# Editing a minibinder against a Thalassobaculum PAS domain

The surface this binder covers is a patch of prolines, leucines and other nonpolar side chains, bordered by charged residues. It belongs to a PAS domain-containing protein from Thalassobaculum, and the sequence here may be just one domain.

Target: MNQALGFRGALADPGLAGLYDLWVRLGRELGRLPYRQEIDPLDLPPHVLPTMLVLEREASGRFHCRLAGTAMAEYFGFDPTGAYLDEVMPPEAARVRARLYERVLDERRPVVCRFRFAVPGREFIANDRLYVPALGTAPDHPSVLFSAQRFLTSAEVVGQPDRNGVYHVRFDDSPLA

Starting binder, 66 residues: SKERRKKRKEVAEELYEEAISLLDKIKDKVKDDDDDDDDDDKKILSYLKSLIKILKSVIRWYKLWD

Here is the predicted structure of the unmutated complex.
């Protein structure tokens, strides 16, 4: 991660940048976070769509995958649509990720991060991910995360992650919040 | 708008069906040709498979938000 760049400049991948730029444009036009249905897949770079995730926080505080792009089953080893975060990985890894998602929603701030998968049998996979917050159905209640992925080759992985698979995390300093 | 999303969904479904039909034709053509060194044919097949994944993802997205 190039710390000298601003948040947007650090989004080198066109898929991640495309999601961020759409989210920023919608926020400026609307004067608020977009509702989940205001993010339209045809306004995103087409090649990012098969590897996107949409996550939702339920009233219980649990997160589930509301939608996965059609290529995600290859990475997970199963279709993650409908799966709960706390059911597909060890509890500590799930808690780390849930707290990150909670910050994105509660602080209304995008985040870019690099993680190794914590899904059993898939720990060799690493990716860069962007998460942006969106409103669900209730006004002014962020409950949805849109996420774009960029999967790394083995040559691109430098260093070691922590015990929960985290390499680095960077929150946007200047979002709509 | 809902009207724009409905139109976009219909177009995506039409393109998906056309892409599936074309994929079947190209698969048959690649299998009938005993030329394993033709990188152009393999490249076209790969692009078409990627397009189909994109279109199916778009269709999934619209169905989920209905």
């Amino acid at each position: 991660m190039n710390q000298a760049l601003g948040f947007r400049g650090a989004l080198a991948d066109p898929g991640l940048a495309g999601l961020y730029d759409l989210w920023v444009r919608l926020g400026r036009e609307l004067g608020r976070l977009p509702y989940r249905q205001e993010i339209d897949p045809l306004d995103l770079p087409p090649h990012v769509l098969p590897t996107m995730l949409v996550l939702e926080r339920e009233a219980s505080g649990r997160f589930h995958c509301r939608l996965a792009g059609t290529a995600m089953a290859e990475y997970f080893g199963f279709d993650p649509t409908g799966a709960y975060l706390d059911e597909v990985m060890p509890p500590e890894a799930a808690r780390v990720r849930a707290r990150l998602y909670e910050r994105v929603l509660d602080e209304r701030r995008p985040v870019v991060c690099r993680f190794r998968f914590a899904v059993p049998g898939r720990e060799f996979i690493a990716n860069d991910r962007l998460y942006v917050p969106a409103l669900g159905t209730a006004p002014d209640h962020p409950s949805v995360l849109f996420s774009a992925q960029r999967f790394l080759t083995s040559a691109e992985v430098v260093g070691q992650p922590d015990r929960n698979g985290v390499y680095h995390v960077r929150f946007d300093d200047s979002p709509l919040a | 708008s809902k009207e724009r999303r409905k139109k976009r969904k219909e177009v995506a479904e039409e393109l998906y069906e056309e892409a599936i039909s074309l994929l079947d034709k190209i698969k048959d053509k690649v299998k009938d040709d005993d030329d394993d060194d033709d990188d152009d044919d393999k490249k076209i097949l790969s692009y078409l498979k990627s397009l189909i994944k994109i279109l199916k993802s778009v269709i999934r997205w619209y169905k989920l938000w209905d």

All structures and binding changes are computed predictions, not laboratory measurements. Each variant is made from and compared with the parent, the best design so far. Edited residues are the binder's, and the residues they contact are the target's.

## The nonpolar patch and its charged border

Does the binder hold more poorly or more strongly with tryptophan in place of Arg8, leucine in place of Ile54, phenylalanine in place of Tyr62 and glutamine in place of Leu64?

Arg8 forms salt bridges with Asp40 and Asp43, Ile54 lies against Pro46, His47 and Pro50, Tyr62 hydrogen-bonds to Asp40, and Leu64 meets Arg66 and Leu67. Predicted binding is poorer. No reliable pose emerges, and the loss cannot be assigned to one edit.

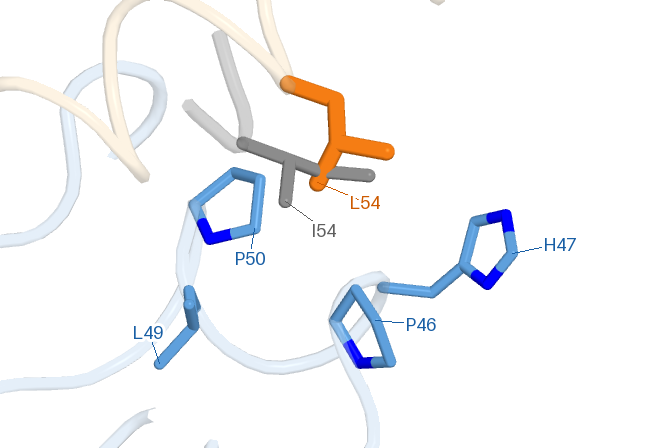
Leucine in place of Ile54 near target Pro46, His47 and Pro50, with the old side chain gray, the new one orange and target residues blue. Here and below, any dashes link polar atoms that lie close in one sampled model; the discussion ignores those that don't recur across predictions.

What happens to affinity with valine in place of Ser50, leucine in place of Ile54, threonine in place of Lys56 and phenylalanine in place of Trp61?

Ser50 grazes His47, Ile54 covers Pro46 and Pro50, and Lys56 rests on Thr70. Trp61 sits among Pro41, Leu44, Leu49, Met52, Leu67 and Phe146. Predicted affinity falls sharply, and the binder's placement becomes uncertain. A smaller ring may underfill that pocket, though the other edits could contribute.

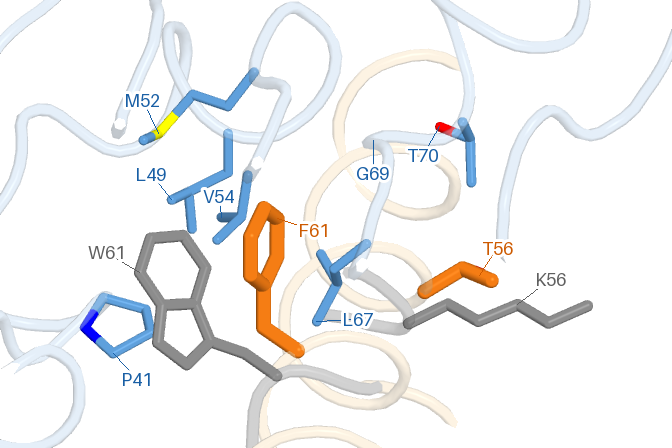
Phenylalanine in place of Trp61 and threonine in place of Lys56, with target Pro41, Met52, Leu67 and Thr70.

Is asparagine in place of Lys53 likely to hurt or help?

Lys53 lies along Pro50, makes a backbone hydrogen bond to Thr70 and pairs with Glu74. The edit is predicted to hurt. There is no dependable pose to inspect, but asparagine may be too short and polar to cover Pro50.

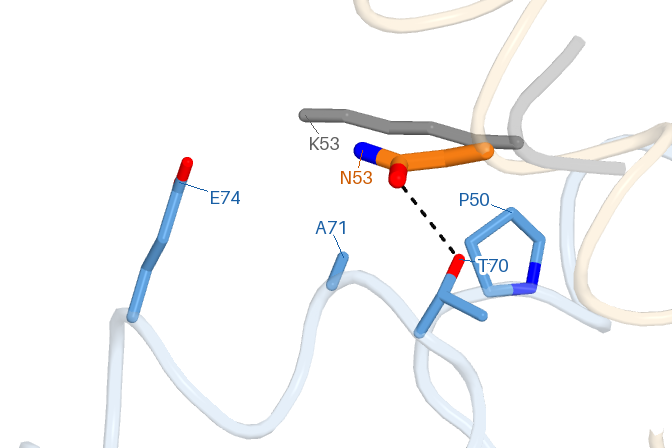
Asparagine in place of Lys53, with target Pro50, Thr70 and Glu74.

Do methionine in place of Arg4 and glutamate in place of Arg8 enhance binding?

In the binder's first helix, Arg4 has no steady partner, while Arg8 reaches Asp40, Leu42 and Asp43. Modelled binding is reduced. Glu8 keeps only Leu42, and the binder's Val58 and Arg60 lose packing too. A negative charge probably sits poorly beside two aspartates.

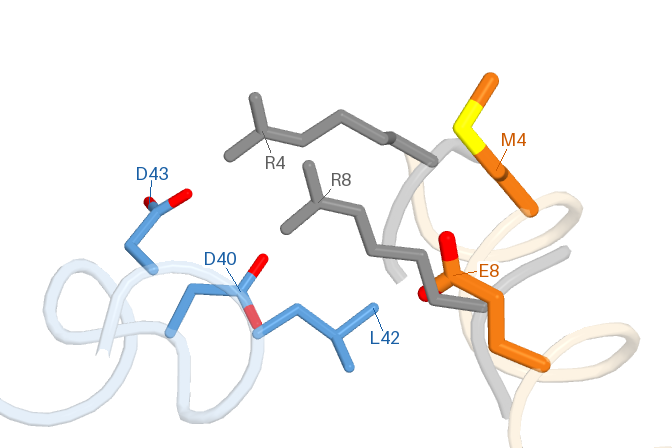
Glutamate in place of Arg8 and methionine in place of Arg4, with target Asp40, Leu42 and Asp43.

## Along the binder's second helix

How do threonine in place of Ser57 and tryptophan in place of Leu64 affect the bound state?

Ser57 touches Leu49 and hydrogen-bonds to Thr70, while Leu64 meets Arg66 and Leu67. The modelled complex is stabilised, and both edits carry forward. Thr57 keeps serine's contacts and adds Gly69, and Trp64 spreads over Arg36, Val54, Arg66 and Phe146, although binder Arg8 loses its bridge to Asp43. Fuller packing at either position could explain the gain.

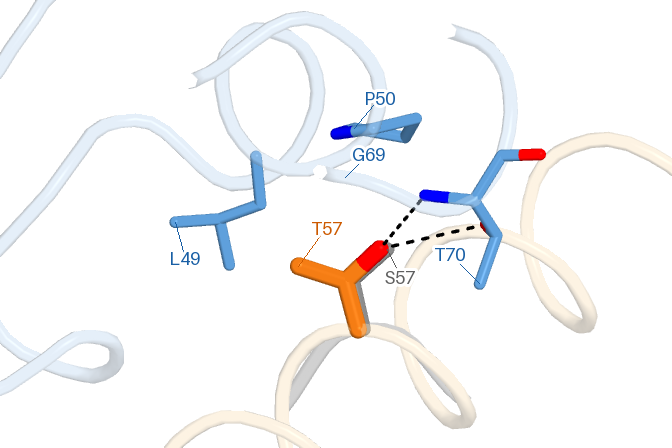
Threonine in place of Ser57, with target Leu49, Gly69 and Thr70.

Does leucine in place of Ser50 change binding much or little?

Ser50 only brushes His47. Predicted binding changes little, so the parent stays. Leucine merely grazes Pro50, suggesting that this position is peripheral.

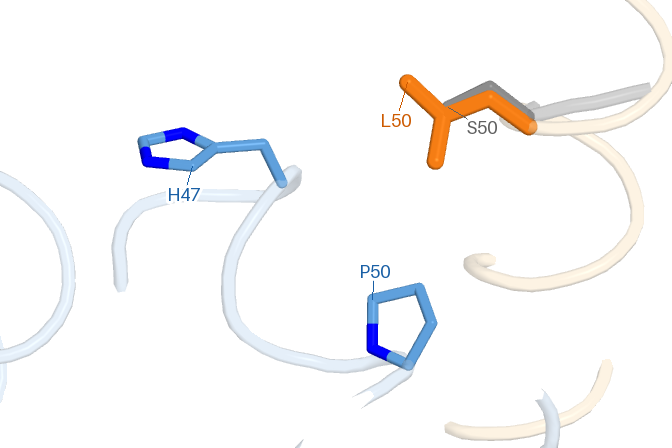
Leucine in place of Ser50, with target His47 and Pro50.

Is binding weaker or stronger with leucine in place of Trp65?

In the parent, Trp65 hydrogen-bonds to the Arg36 backbone and touches Gln37, Ile39, Asp40 and Pro41. Binding is predicted to be stronger, and the edit is kept. Leu65 touches just Arg36 and Gln37, but binder Trp61 now reaches Ile39. The smaller neighbour may let that tryptophan settle better.

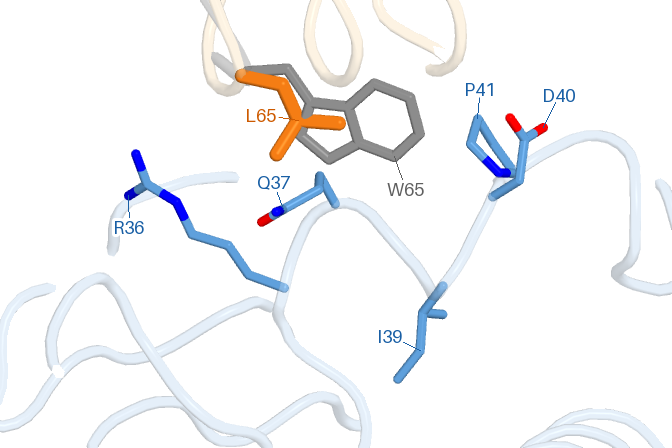
Leucine in place of Trp65, with target Arg36, Gln37 and Ile39.

## The aromatic cluster

Do methionine in place of Trp61 and threonine in place of Tyr62 raise, lower or preserve affinity?

Trp61 fills the nonpolar pocket, and Tyr62 lies on Asp40 and Pro41, hydrogen-bonding to the aspartate. Computed affinity drops greatly, with no trustworthy pose. Removing both rings probably costs much of the central packing, though their shares cannot be separated here.

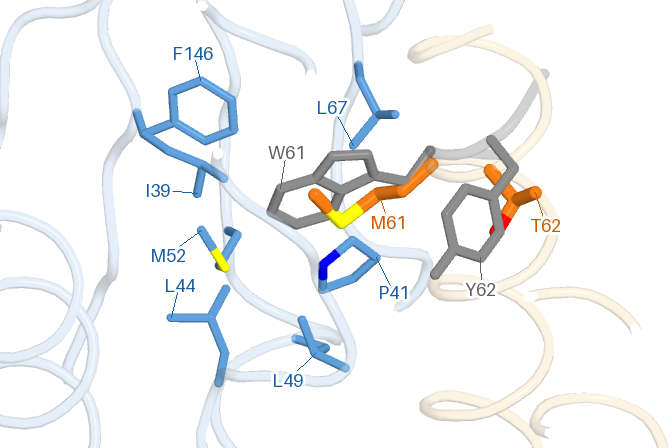
Methionine in place of Trp61 and threonine in place of Tyr62, with target Pro41, Leu49, Met52 and Phe146.

Would histidine in place of Tyr62 harm or aid the interaction?

Tyr62 engages both Asp40 and Pro41. The predicted harm is large. Histidine retains only Pro41, perhaps because it cannot reach as far as tyrosine's hydroxyl.

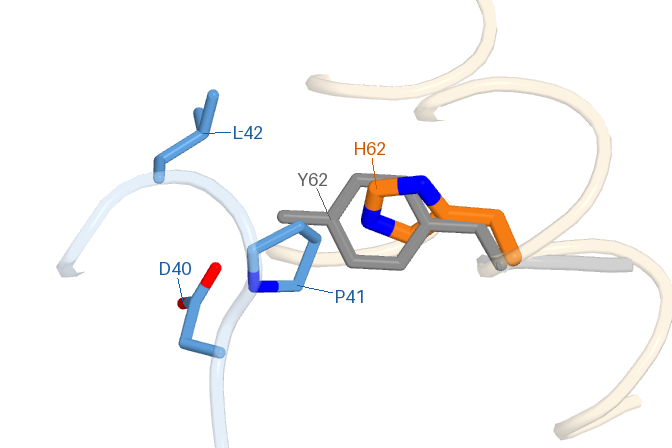
Histidine in place of Tyr62, with target Asp40, Pro41 and Leu42.

Is binding enhanced by tyrosine in place of Lys53, alanine in place of Val58, phenylalanine in place of Trp64 and isoleucine in place of Leu65?

Lys53 pairs with Glu74, Val58 covers Pro41 and Leu42, Trp64 reaches Phe146 among others, and Leu65 meets Arg36 and Gln37. Modelled binding is greatly reduced. Tyr53 hydrogen-bonds to Glu74, but Ala58 has no steady contact, Phe64 trades Phe146 for Leu67, and Ile65 loses Arg36. Polar contacts gained elsewhere apparently cannot offset the thinner packing.

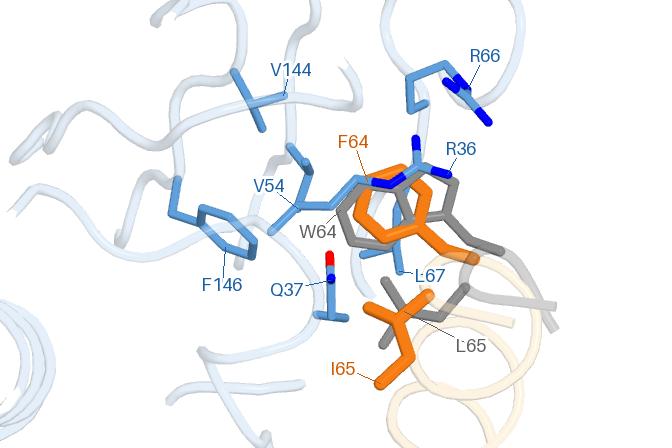
Phenylalanine in place of Trp64 and isoleucine in place of Leu65, with target Arg36, Gln37, Val54 and Phe146.

What does phenylalanine in place of Tyr62 do to the bound state?

The edit removes only the hydroxyl that bonds to Asp40. The computed complex is destabilised. Phe62 keeps Pro41 but leaves Asp40, and binder Val58 slips off Pro41. This suggests that the hydroxyl helps position this stretch of helix.

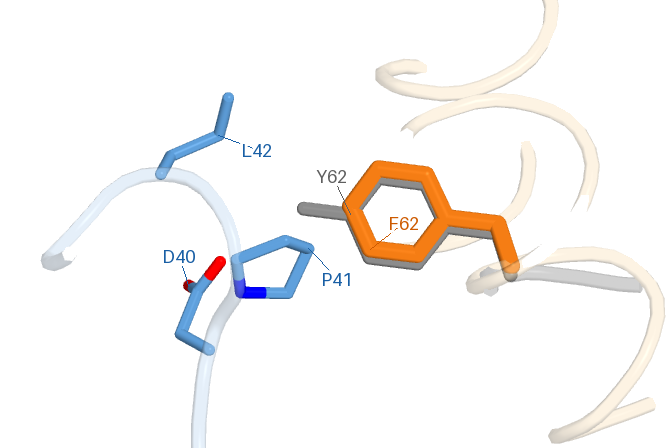
Phenylalanine in place of Tyr62, with target Asp40 and Pro41.

## Around the target's Thr70 loop and Leu49

How much does isoleucine in place of Arg60 change binding?

Arg60 hydrogen-bonds to the Ala68 backbone, rests on Thr70 and forms a salt bridge with Asp79. Expected binding is about the same, and the parent stays. Isoleucine only skims Leu67 and Thr70. Arginine's polar contacts may do little more than repay the cost of shedding water.

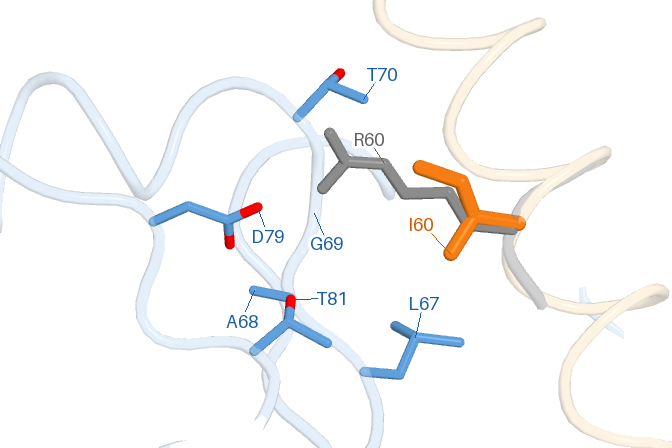
Isoleucine in place of Arg60, with target Ala68, Thr70 and Asp79.

Does binding weaken or strengthen with lysine in place of Arg5, arginine in place of Lys53, alanine in place of Arg60 and histidine in place of Tyr62?

Arg5 grazes Gln37, while Lys53, Arg60 and Tyr62 engage Glu74, Asp79 and Asp40 respectively. Predicted binding is far weaker. Lys5 bonds to the Gln37 backbone and Arg53 keeps the salt bridge, but Ala60 and His62 hardly reach the target, and binder Thr57 loses a hydrogen bond to Thr70. Histidine caused a large loss alone and may suffice here.

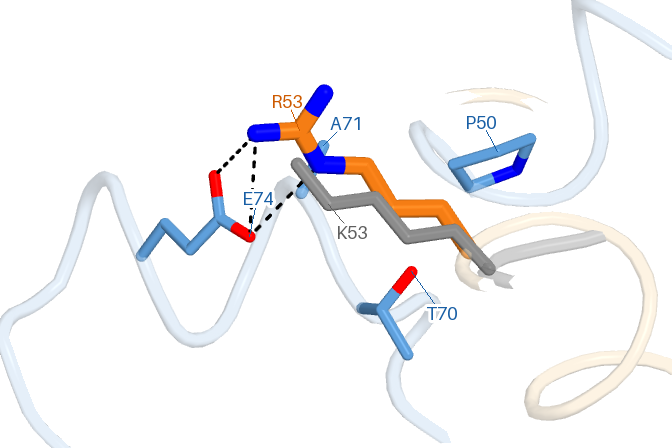
Arginine in place of Lys53, with target Pro50, Thr70 and Glu74.

How does affinity respond to phenylalanine in place of Tyr47, arginine in place of Lys49, leucine in place of Ser50 and isoleucine in place of Val58?

Tyr47 and Lys49 lack steady partners, Ser50 brushes His47, and Val58 covers Pro41 and Leu42. Predicted affinity rises, and all four edits carry forward. Ile58 adds target Leu49, while the other three make little or no contact and binder Ile54 leaves His47. Isoleucine's extra carbon may improve the fit, but no variant isolates it.

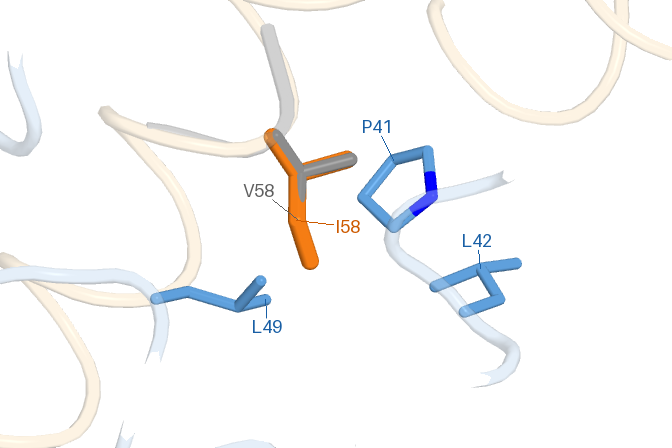
Isoleucine in place of Val58, with target Pro41, Leu42 and Leu49.

Are methionine in place of Lys53 and lysine in place of Arg60 likely to hurt or help?

The old residues pair with Glu74 and Asp79 respectively. The modelled interaction is about as strong, so neither edit is kept. Lys60 still engages Ala68 and Asp79. Met53 loses the salt bridge but keeps Pro50 and the bond to Thr70 and adds Ala71, suggesting that a long, flexible chain matters more here than charge.

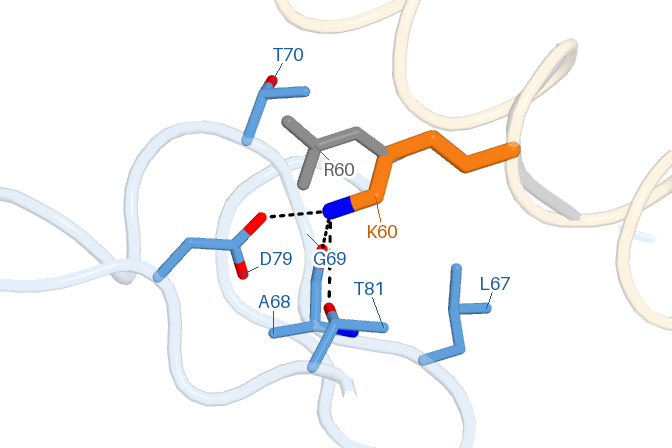
Lysine in place of Arg60, with target Ala68, Asp79 and Thr81.

## The pocket and its flanks

Does glutamine in place of Trp61 enhance binding?

Trp61 contacts Ile39, Pro41, Leu44, Leu49, Met52, Leu67 and Phe146. Predicted binding falls steeply. Glutamine hydrogen-bonds to the Ile39 backbone but lies against only Pro41 and Leu67, probably leaving much of the pocket unfilled.

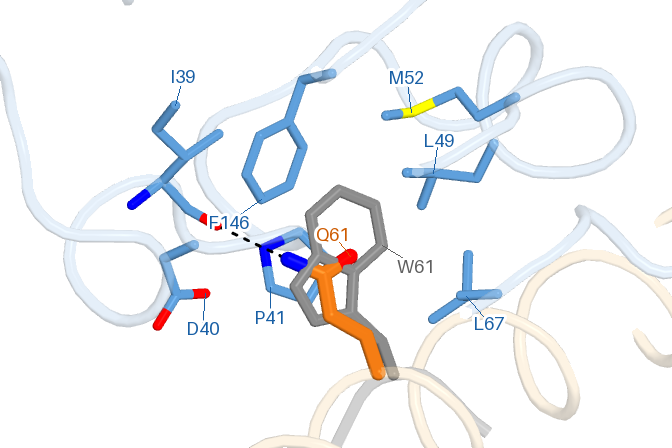
Glutamine in place of Trp61, with target Ile39, Pro41, Leu67 and Phe146.

How does the bound state fare with glutamate in place of Ile54 and lysine in place of Leu65?

Ile54 rests on Pro46 and Pro50, and Leu65 on Arg36 and Gln37. The modelled complex is strongly destabilised. Glu54 still meets both prolines, while Lys65 scarcely reaches Arg36. A charge against nonpolar rings, a lysine near an arginine, or both could be responsible.

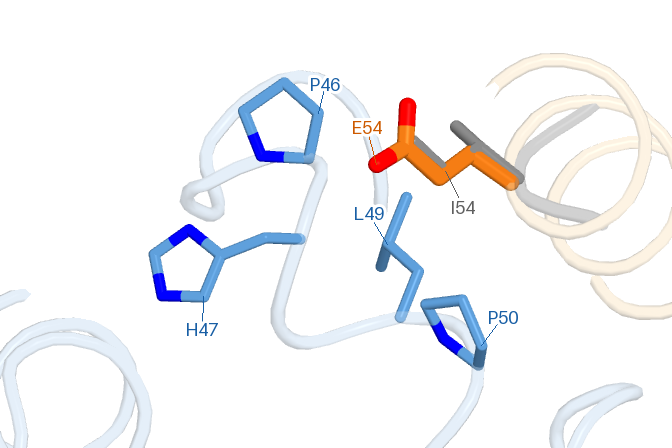
Glutamate in place of Ile54, with target Pro46 and Pro50.

## The whole interface

The best design carries Phe47, Arg49, Leu50, Thr57, Ile58, Trp64 and Leu65. It is predicted to bind far better than the start, with a confidently modelled interface.

Final binder: SKERRKKRKEVAEELYEEAISLLDKIKDKVKDDDDDDDDDDKKILSFLRLLIKILKTIIRWYKWLD

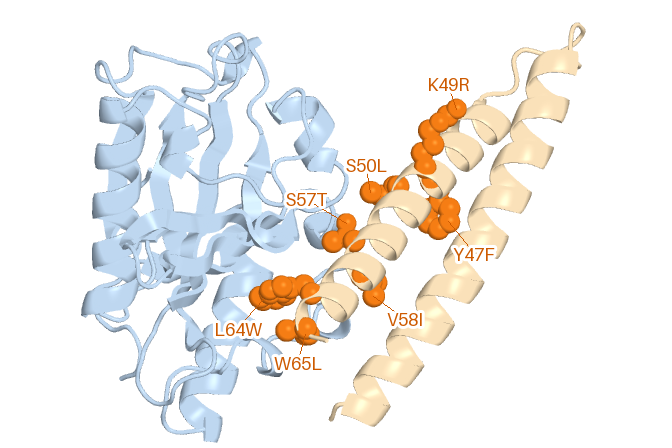
The final complex, with the target pale blue, the binder pale orange and side chains that differ from the start as orange spheres.

The predictions favor a helix that puts Trp61 into the target's nonpolar pocket and offers Tyr62's hydroxyl to target Asp40. Around these, they favor leucine over tryptophan at binder position 65 and, on evidence from combined edits, threonine at 57, isoleucine at 54 and 58, and tryptophan at 64. Binder position 53 appears to suit a long, flexible side chain, and position 8 a positive one facing the target's aspartates. Positions 50 and 60 tolerate change.

The clearest things to avoid are shrinking Trp61, replacing Tyr62 and putting asparagine at 53. Less certainly, the predictions also disfavor alanine at 58, acids at 8 or 54, and lysine at 65.